A tryptophan on a β-strand, flanked by two histidines, sits at the heart of this site, with a proline-bearing loop to either side. The target is a flavin oxidoreductase from Flexivirga, and the binder is a 69-residue minibinder that meets it with two helices.

Target sequence: MSESAVDPDLRAAFRNAVFSTWVICAADGPRPVGFTAISVVSVSVEPPLVSFNLSRTSSSRPTIERTGRISLHLLADHQDHLARRFAGDRRARFASSDHWHWHPDGLPGLRDVAVRLTAEVAGSFDAGDSLVITARVTDQQRGQGNPLLHHAGTYRALDHTPSLVLQEESA

Starting binder: NEEKKEELEKEFKKLIKQLGAVSDELKEVKKKRKENGDDDEDEKEEIKLQTQADQLQAQIQAVAEKLES

Predicted starting complex, target first:
Amino acid sequence: MSESAVDPDLRAAFRNAVFSTWVICAADGPRPVGFTAISVVSVSVEPPLVSFNLSRTSSSRPTIERTGRISLHLLADHQDHLARRFAGDRRARFASSDHWHWHPDGLPGLRDVAVRLTAEVAGSFDAGDSLVITARVTDQQRGQGNPLLHHAGTYRALDHTPSLVLQEESA
Amino acid sequence: NEEKKEELEKEFKKLIKQLGAVSDELKEVKKKRKENGDDDEDEKEEIKLQTQADQLQAQIQAVAEKLES
Repeated sequence: MSESAVDPDLRAAFRNAVFSTWVICAADGPRPVGFTAISVVSVSVEPPLVSFNLSRTSSSRPTIERTGRISLHLLADHQDHLARRFAGDRRARFASSDHWHWHPDGLPGLRDVAVRLTAEVAGSFDAGDSLVITARVTDQQRGQGNPLLHHAGTYRALDHTPSLVLQEESA
Repeated sequence: NEEKKEELEKEFKKLIKQLGAVSDELKEVKKKRKENGDDDEDEKEEIKLQTQADQLQAQIQAVAEKLES
């Protein structure tokens, strides 16, 4: 991540924020791309929309723009290695088949993730050094496990200490 | 060459379609086993279909890797 284009005060302000960790994938036929994202949020229930930020220089951007279809993978808390892989050298991202497969929808599927969404790009908005992408969710698959979090430059699991607020709604 | 690349892309699309069909059959067999209880023939059918899906996955990956070279 380049520091030359980012306001230092904004970085400091967000360092202690917690984000869920996703990997977003696309494919041009048999040519997969993907990258690690900490900006995935739910935007709307009806229609079902999500958003995420996409760097203008992302190697995944041309494929996403041309094909308009993506898969989004909420990583499980044991998958920090995948988060690093898809944030690193693009040549390594899909080099091994141990962590991913071709899903029947023609997009990459990451193994054992907490959630997989399939979506179609709905909009793109200029946002300085990035684009804000909105996408309409067309399918979802829920897996097992707790999410991988990102905090202060590190990947972390959820704290399992119970909270009375979270436990209040028993069946 | 371009003829070989076109042939491989056609094969990739064919294999993805076959994987979808096997995936649908797997869903049906798993549903049948859940509703009717386990028997030997349904278990054997699920194993057969899973093996086919695994083989298709390997073929898809091999074709995709050839297209990247």

Every structure and binding outcome here is predicted by computer, and none is measured. Each variant is made from the best design so far, called the reference, and compared with it.

## Position 67

The binder's Leu67, on helix 2, rests against the target's Pro30. How is alanine in its place expected to bind?

Likely far better, and this variant becomes the reference. Ala67 still touches Pro30, and the binder's Ala64 now does too. The smaller side chain probably lets the helix settle closer to the loop.

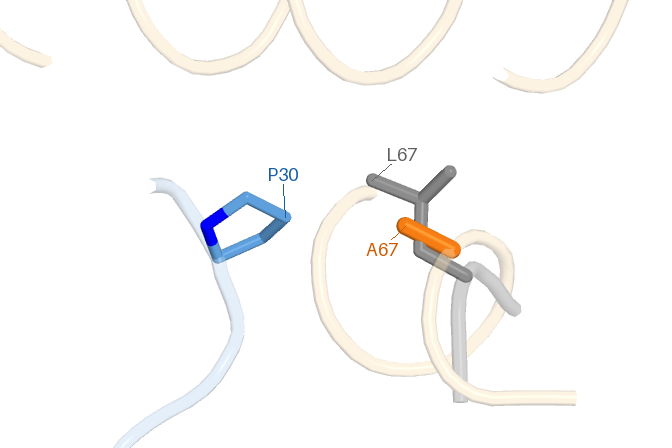
Alanine in place of Leu67 beside Pro30, with the old side chain gray, the new one orange and the target's residues blue. Dashes in these pictures mark polar contacts in a single prediction; a bond that most other predictions lack is treated as absent in the text.

## Position 5

On helix 1, the binder's Lys5 lies near a like charge, the target's Arg31. Does arginine in place of Lys5 reduce predicted affinity?

No, it leaves it about the same, and Lys5 stays. Arg5 forms a salt bridge with the target's Asp28 but remains near Arg31, so attraction and repulsion may cancel.

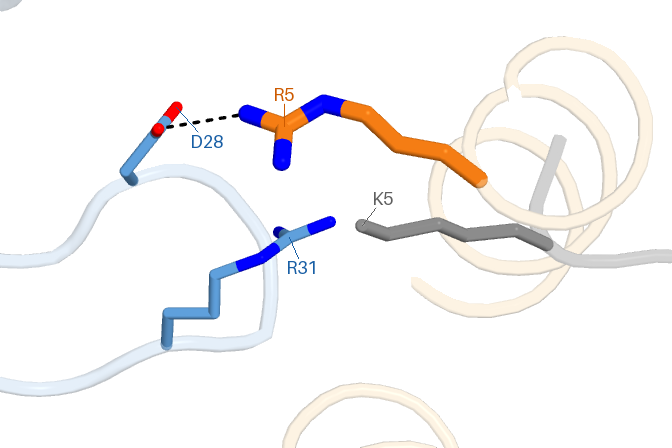
Arginine in place of Lys5, with the target's Asp28 and Arg31.

## Positions 53 and 57

The binder's Ala53 has no lasting contact, while its Gln57 lies against the target's His101 and Trp102 and hydrogen-bonds to the Trp102 backbone. What do tyrosine in place of Ala53 and asparagine in place of Gln57 do to the modelled complex?

They strengthen it, and both are carried forward. Asn57 keeps the glutamine's contacts. Tyr53 meets the target's His101 and Pro104 and hydrogen-bonds to His101 and the Trp102 backbone. These additions plausibly help, though the mutations arrive together.

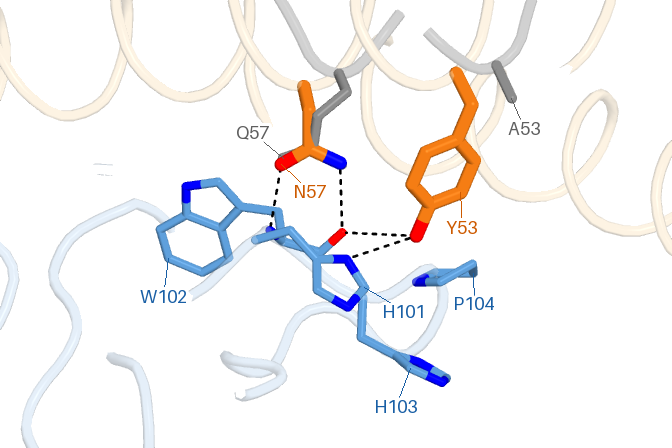
Tyrosine in place of Ala53 and asparagine in place of Gln57, with target residues His101 through Pro104.

## Position 23

The binder's Ser23 touches the target's Pro104. If you tried isoleucine in its place, what would you anticipate?

A large decline in predicted binding, so serine stays. Ile23 touches the same proline, and the contacts alone do not explain the loss. Perhaps the branched side chain is too bulky.

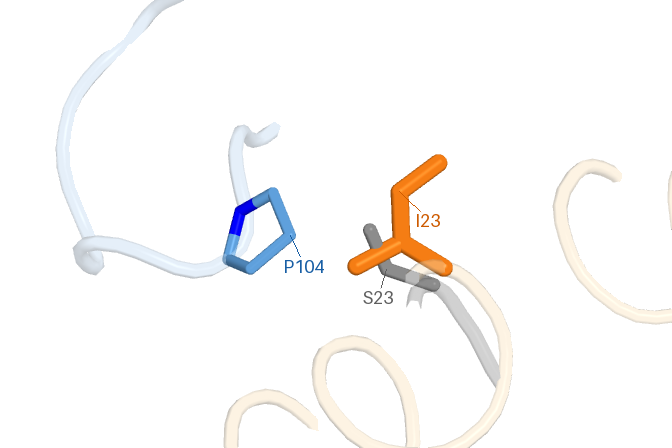
Isoleucine in place of Ser23, beside the target's Pro104.

## Positions 5 and 53

The binder's Lys5 now only grazes the target's Arg31, while Tyr53 hydrogen-bonds to the His101 strand. How should glutamate in place of Lys5, with alanine in place of Tyr53, compare with the reference?

Predicted binding is impaired, and neither is kept. Glu5 gains a salt bridge to Arg31, but Ala53 loses all the tyrosine's contacts. That loss is the likelier cause, though it is not isolated.

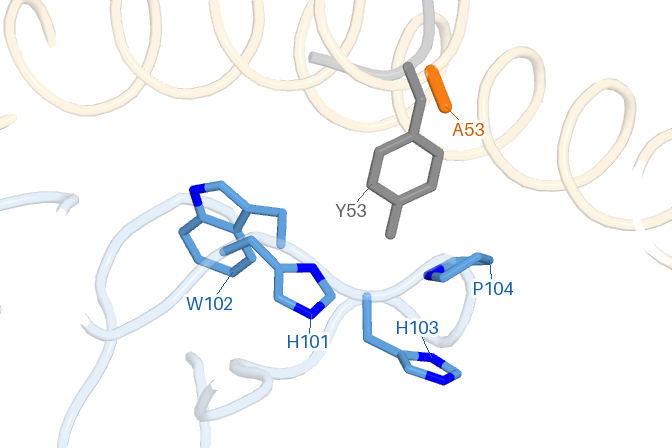
Alanine in place of Tyr53, with target residues His101 through Pro104.

## Positions 9 and 12

The binder's Glu9 forms a salt bridge with the target's Arg31, close to Asp28, and its Phe12 nestles against Gly29, Pro30 and Trp102. Do glutamine in place of Glu9 and tyrosine in place of Phe12 reduce predicted affinity?

Yes, greatly, and both are dropped. Gln9 loses the salt bridge. Tyr12 keeps the ring's contacts and adds a hydrogen bond to the target's Gly106 backbone, while the binder's Ala67 shifts from Pro30 to Arg31. The hydroxyl may disturb a close fit, but either mutation could be responsible.

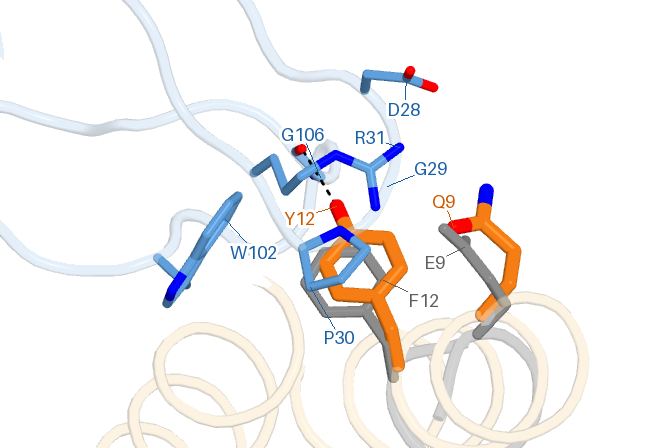
Glutamine in place of Glu9 and tyrosine in place of Phe12, with target residues Asp28 through Arg31, Trp102 and Gly106.

## Positions 61 and 67

The binder's Gln61 touches the target's Trp100 and hydrogen-bonds to Trp102; Ala67 sits on Pro30. What do arginine in place of Gln61 and serine in place of Ala67 do to the complex's computed strength?

Nothing notable, so the reference stands. Arg61 lies along the target's Ser97 and Trp100 but loses the hydrogen bond and approaches the positive Arg111. Ser67 touches Arg31 instead of Pro30. Gains and losses may balance.

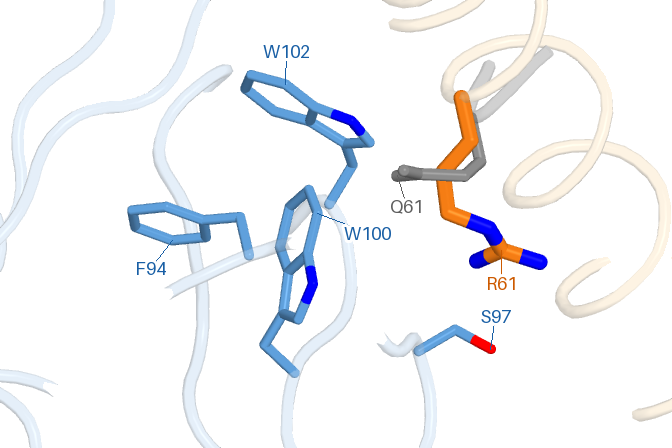
Arginine in place of Gln61, with the target's Phe94, Ser97, Trp100 and Trp102.

## Position 12

The binder's Phe12 spans the target's Gly29, Pro30 and Trp102. What would you anticipate from asparagine in its place?

A steep decline in predicted binding, so phenylalanine stays. Asn12 touches the loop but no longer reaches Trp102, and the binder's Ala67 loses Pro30. A small polar amide apparently cannot fill this nonpolar space.

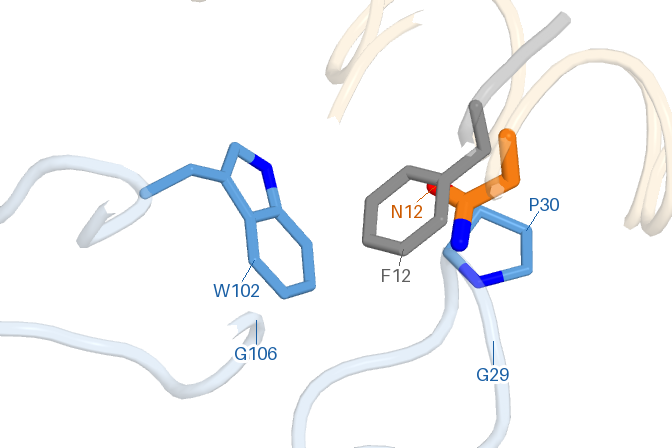
Asparagine in place of Phe12, with the target's Gly29, Pro30, Trp102 and Gly106.

## Position 9

The binder's Glu9 is drawn to the target's Arg31 and repelled by Asp28. How is arginine in place of Glu9 expected to fare?

Likely comparably to the reference, which is retained. Arg9 makes its salt bridge with Asp28 instead. With both charges on offer, reversing the sign seems merely to exchange partners.

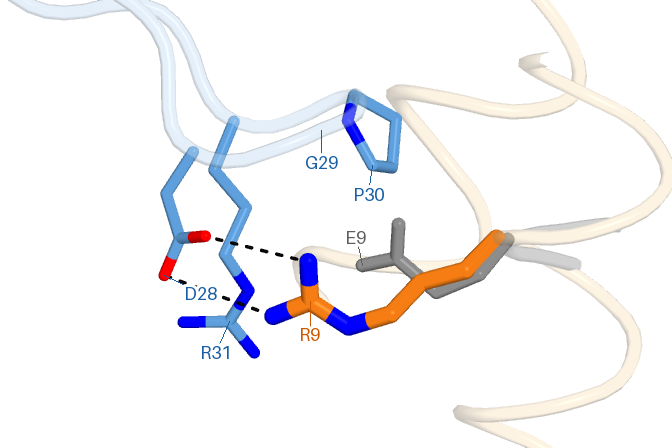
Arginine in place of Glu9, with target residues Asp28 through Arg31.

## Positions 9 and 53

The binder's Glu9 pairs with the target's Arg31, and Tyr53 hydrogen-bonds to His101 and the Trp102 backbone. Do lysine in place of Glu9 and phenylalanine in place of Tyr53 lower predicted affinity?

Yes, they lower it, and neither is kept. Lys9 pairs with Asp28, as arginine does without penalty. Phe53 still touches His101 but loses Pro104 and both hydrogen bonds, so suspicion falls on the missing hydroxyl.

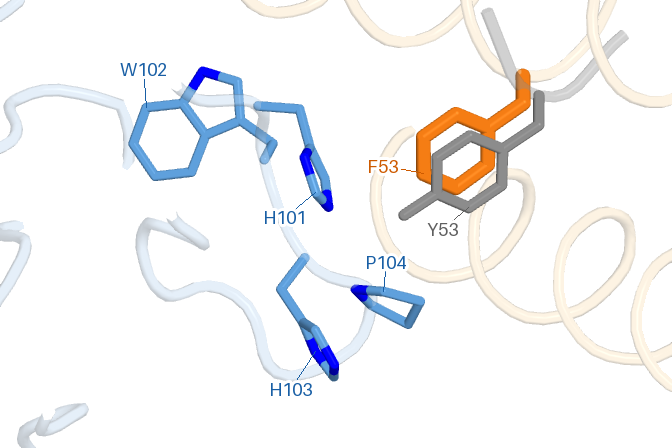
Phenylalanine in place of Tyr53, with target residues His101 through Pro104.

## Positions 19 and 57

The binder's Leu19 leans on the target's Pro104, and Asn57 holds His101 and Trp102. What do glutamine in place of Leu19 and glycine in place of Asn57 do to the modelled complex?

They weaken it greatly, and both are discarded. Gln19 only brushes the target, Gly57 makes no lasting contact, and the binder's Tyr53 loses its hydrogen bonds. Glycine may also loosen the helix, but the two mutations' effects cannot be separated.

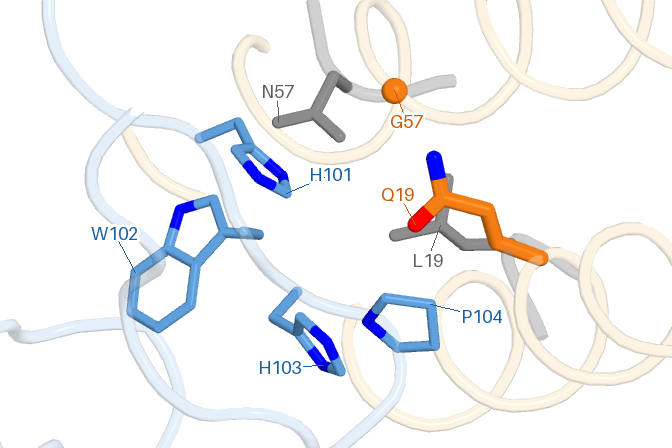
Glutamine in place of Leu19 and glycine in place of Asn57, with target residues His101 through Pro104.

## Position 57

The binder's Asn57 hydrogen-bonds to the backbone of the target's Trp102, beside His101. If you tried tryptophan in place of Asn57, what would you anticipate?

A large decline in predicted binding, so asparagine stays. The model cannot place this variant reliably, leaving its contacts unknown. A bulky indole may not fit where an amide meets the strand.

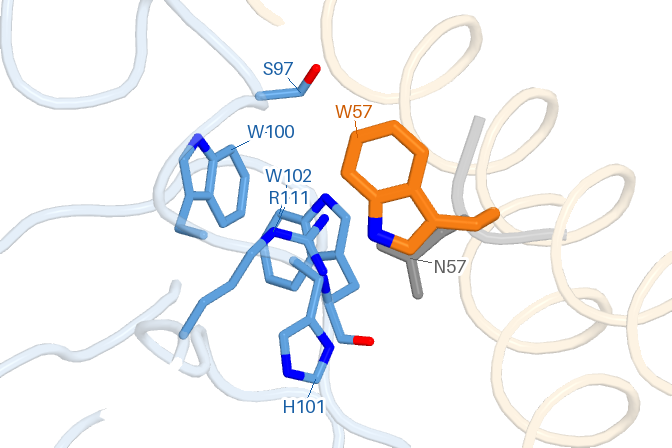
Tryptophan in place of Asn57, with the target's Ser97, Trp100, His101, Trp102 and Arg111.

## Positions 60 and 61

The binder's Ile60 rests on the target's Trp102, while Gln61 hydrogen-bonds to that residue and touches Trp100. What is expected of leucine in place of Ile60 with phenylalanine in place of Gln61?

Binding is likely improved, and this variant becomes the reference. Leu60 stays on Trp102. Phe61 gives up the hydrogen bond but spreads across the target's Ser97, Trp100, His101 and Trp102. A ring plausibly suits this aromatic patch, although leucine, which favors helices, may contribute too.

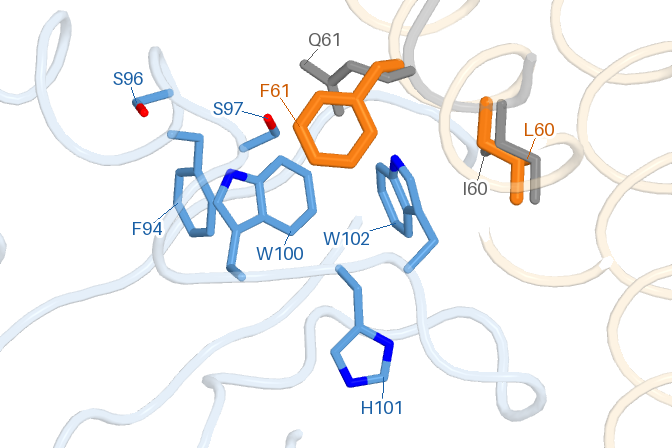
Leucine in place of Ile60 and phenylalanine in place of Gln61, with the target's Phe94, Ser96, Ser97 and Trp100 through Trp102.

## Position 64

The binder's Ala64 touches the target's Pro30. Does threonine in its place reduce predicted affinity?

No, it leaves it much as it is, and alanine stays. Thr64 hydrogen-bonds to the target's Trp102 and Pro30 backbone and touches Pro32. Those bonds may only repay the cost of taking a hydroxyl out of water.

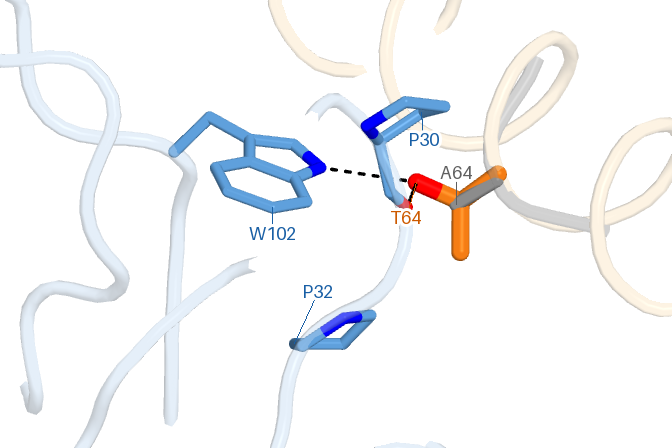
Threonine in place of Ala64, with the target's Pro30, Pro32 and Trp102.

## Position 20

The binder's Gly20 skims the target's Pro104. What does alanine in its place do to the complex's computed strength?

Nothing notable, so glycine remains. Ala20 is just as marginal a contact, and its methyl group seems neither to clash nor to fill useful space.

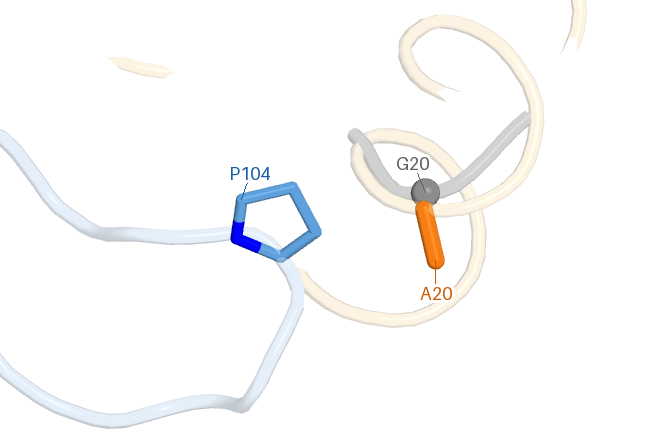
Alanine in place of Gly20, near the target's Pro104.

## Positions 47 and 65

Neither Ile47 nor Glu65 of the binder keeps contact with the target. What would you anticipate from alanine in place of Ile47 and glutamine in place of Glu65?

Essentially no predicted change, and neither is kept. Ala47 remains out of contact, and Gln65 only brushes the target's Phe94 and Ala95. The binder's Phe61 trades His101 and Trp102 for Ala95 and Ser96, suggesting that its ring has some freedom.

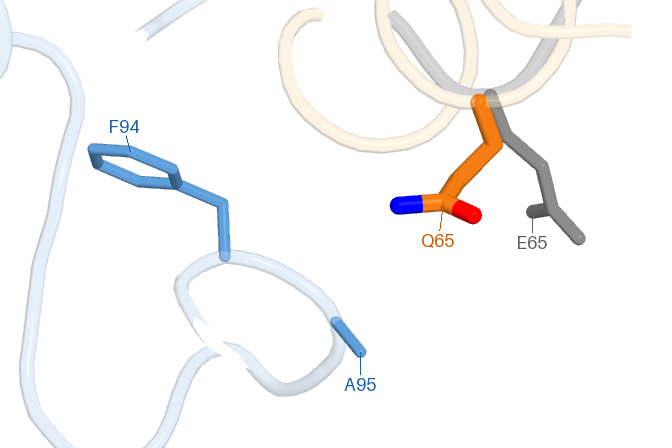
Glutamine in place of Glu65, with the target's Phe94 and Ala95.

## Position 9 again

The binder's Glu9 still pairs with the target's Arg31, near Asp28. How should aspartate in place of Glu9 compare?

Predicted binding is comparable, and glutamate stays. Asp9 keeps the Arg31 salt bridge, so the shorter acid appears to serve equally well.

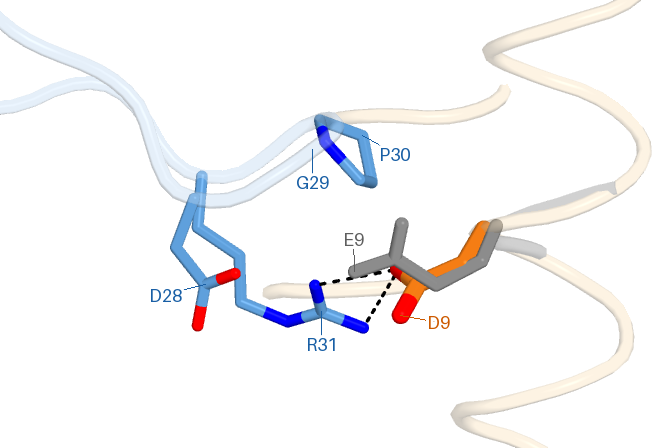
Aspartate in place of Glu9, with target residues Asp28 through Arg31.

## Positions 5 and 64

The binder's Lys5 sits near the target's Arg31, and Ala64 touches Pro30. Do arginine in place of Lys5 and threonine in place of Ala64 together reduce predicted affinity?

No, it stays about level, and the reference stands. Arg5 again pairs with Asp28, and Thr64 repeats its hydrogen bonds. As when each is tried alone, the polar gains seem to carry offsetting costs.

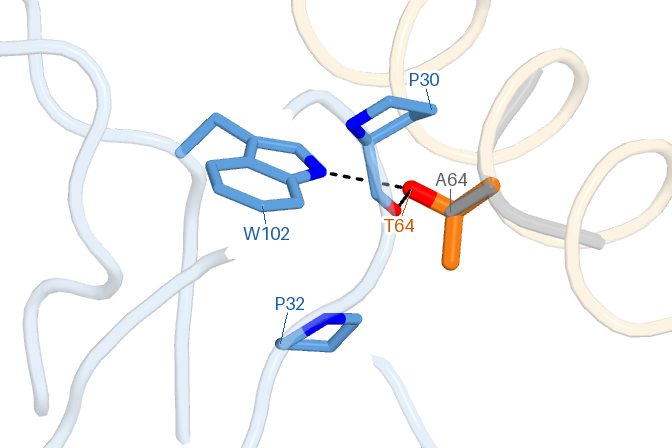
Threonine in place of Ala64, with the target's Pro30, Pro32 and Trp102.

## What the target wants

The best design carries Tyr53, Asn57, Leu60, Phe61 and Ala67 in place of the starting residues. It is predicted to bind far better than the start, with a confidently modelled interface.

Final binder: NEEKKEELEKEFKKLIKQLGAVSDELKEVKKKRKENGDDDEDEKEEIKLQTQYDQLNAQLFAVAEKAES

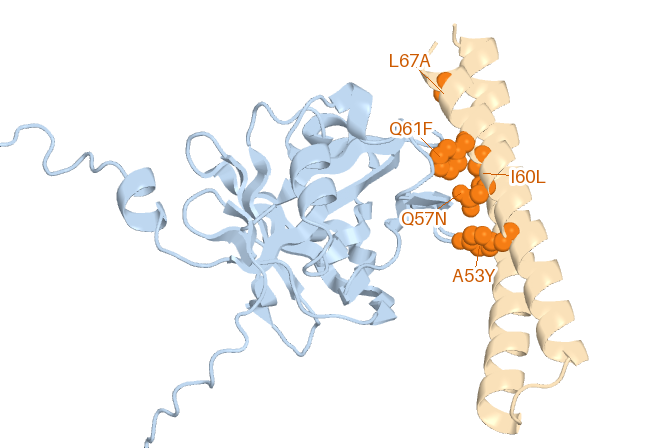
The whole final complex, with the target pale blue, the binder pale orange and the side chains that differ from the start as orange spheres.

The predictions favor surrounding the target's Trp102 with nonpolar side chains: the binder's Phe12, Leu60 and Phe61, with Phe61 also covering Trp100. Along the strand's backbone, they favor hydrogen bonds from a tyrosine at binder position 53 and a compact amide at 57. Against the target's prolines, they favor small residues at 67 and 23, with Leu19 retained beside Pro104.

They disfavor asparagine at binder position 12, isoleucine at 23, tryptophan at 57 and leucine at 67. On the less certain evidence of paired mutations, they also disfavor tyrosine at 12, glutamine at 19, glycine at 57 and losing the hydroxyl at 53. Rearranging salt bridges at 5 and 9, or adding hydrogen bonds at 64, brings no predicted gain.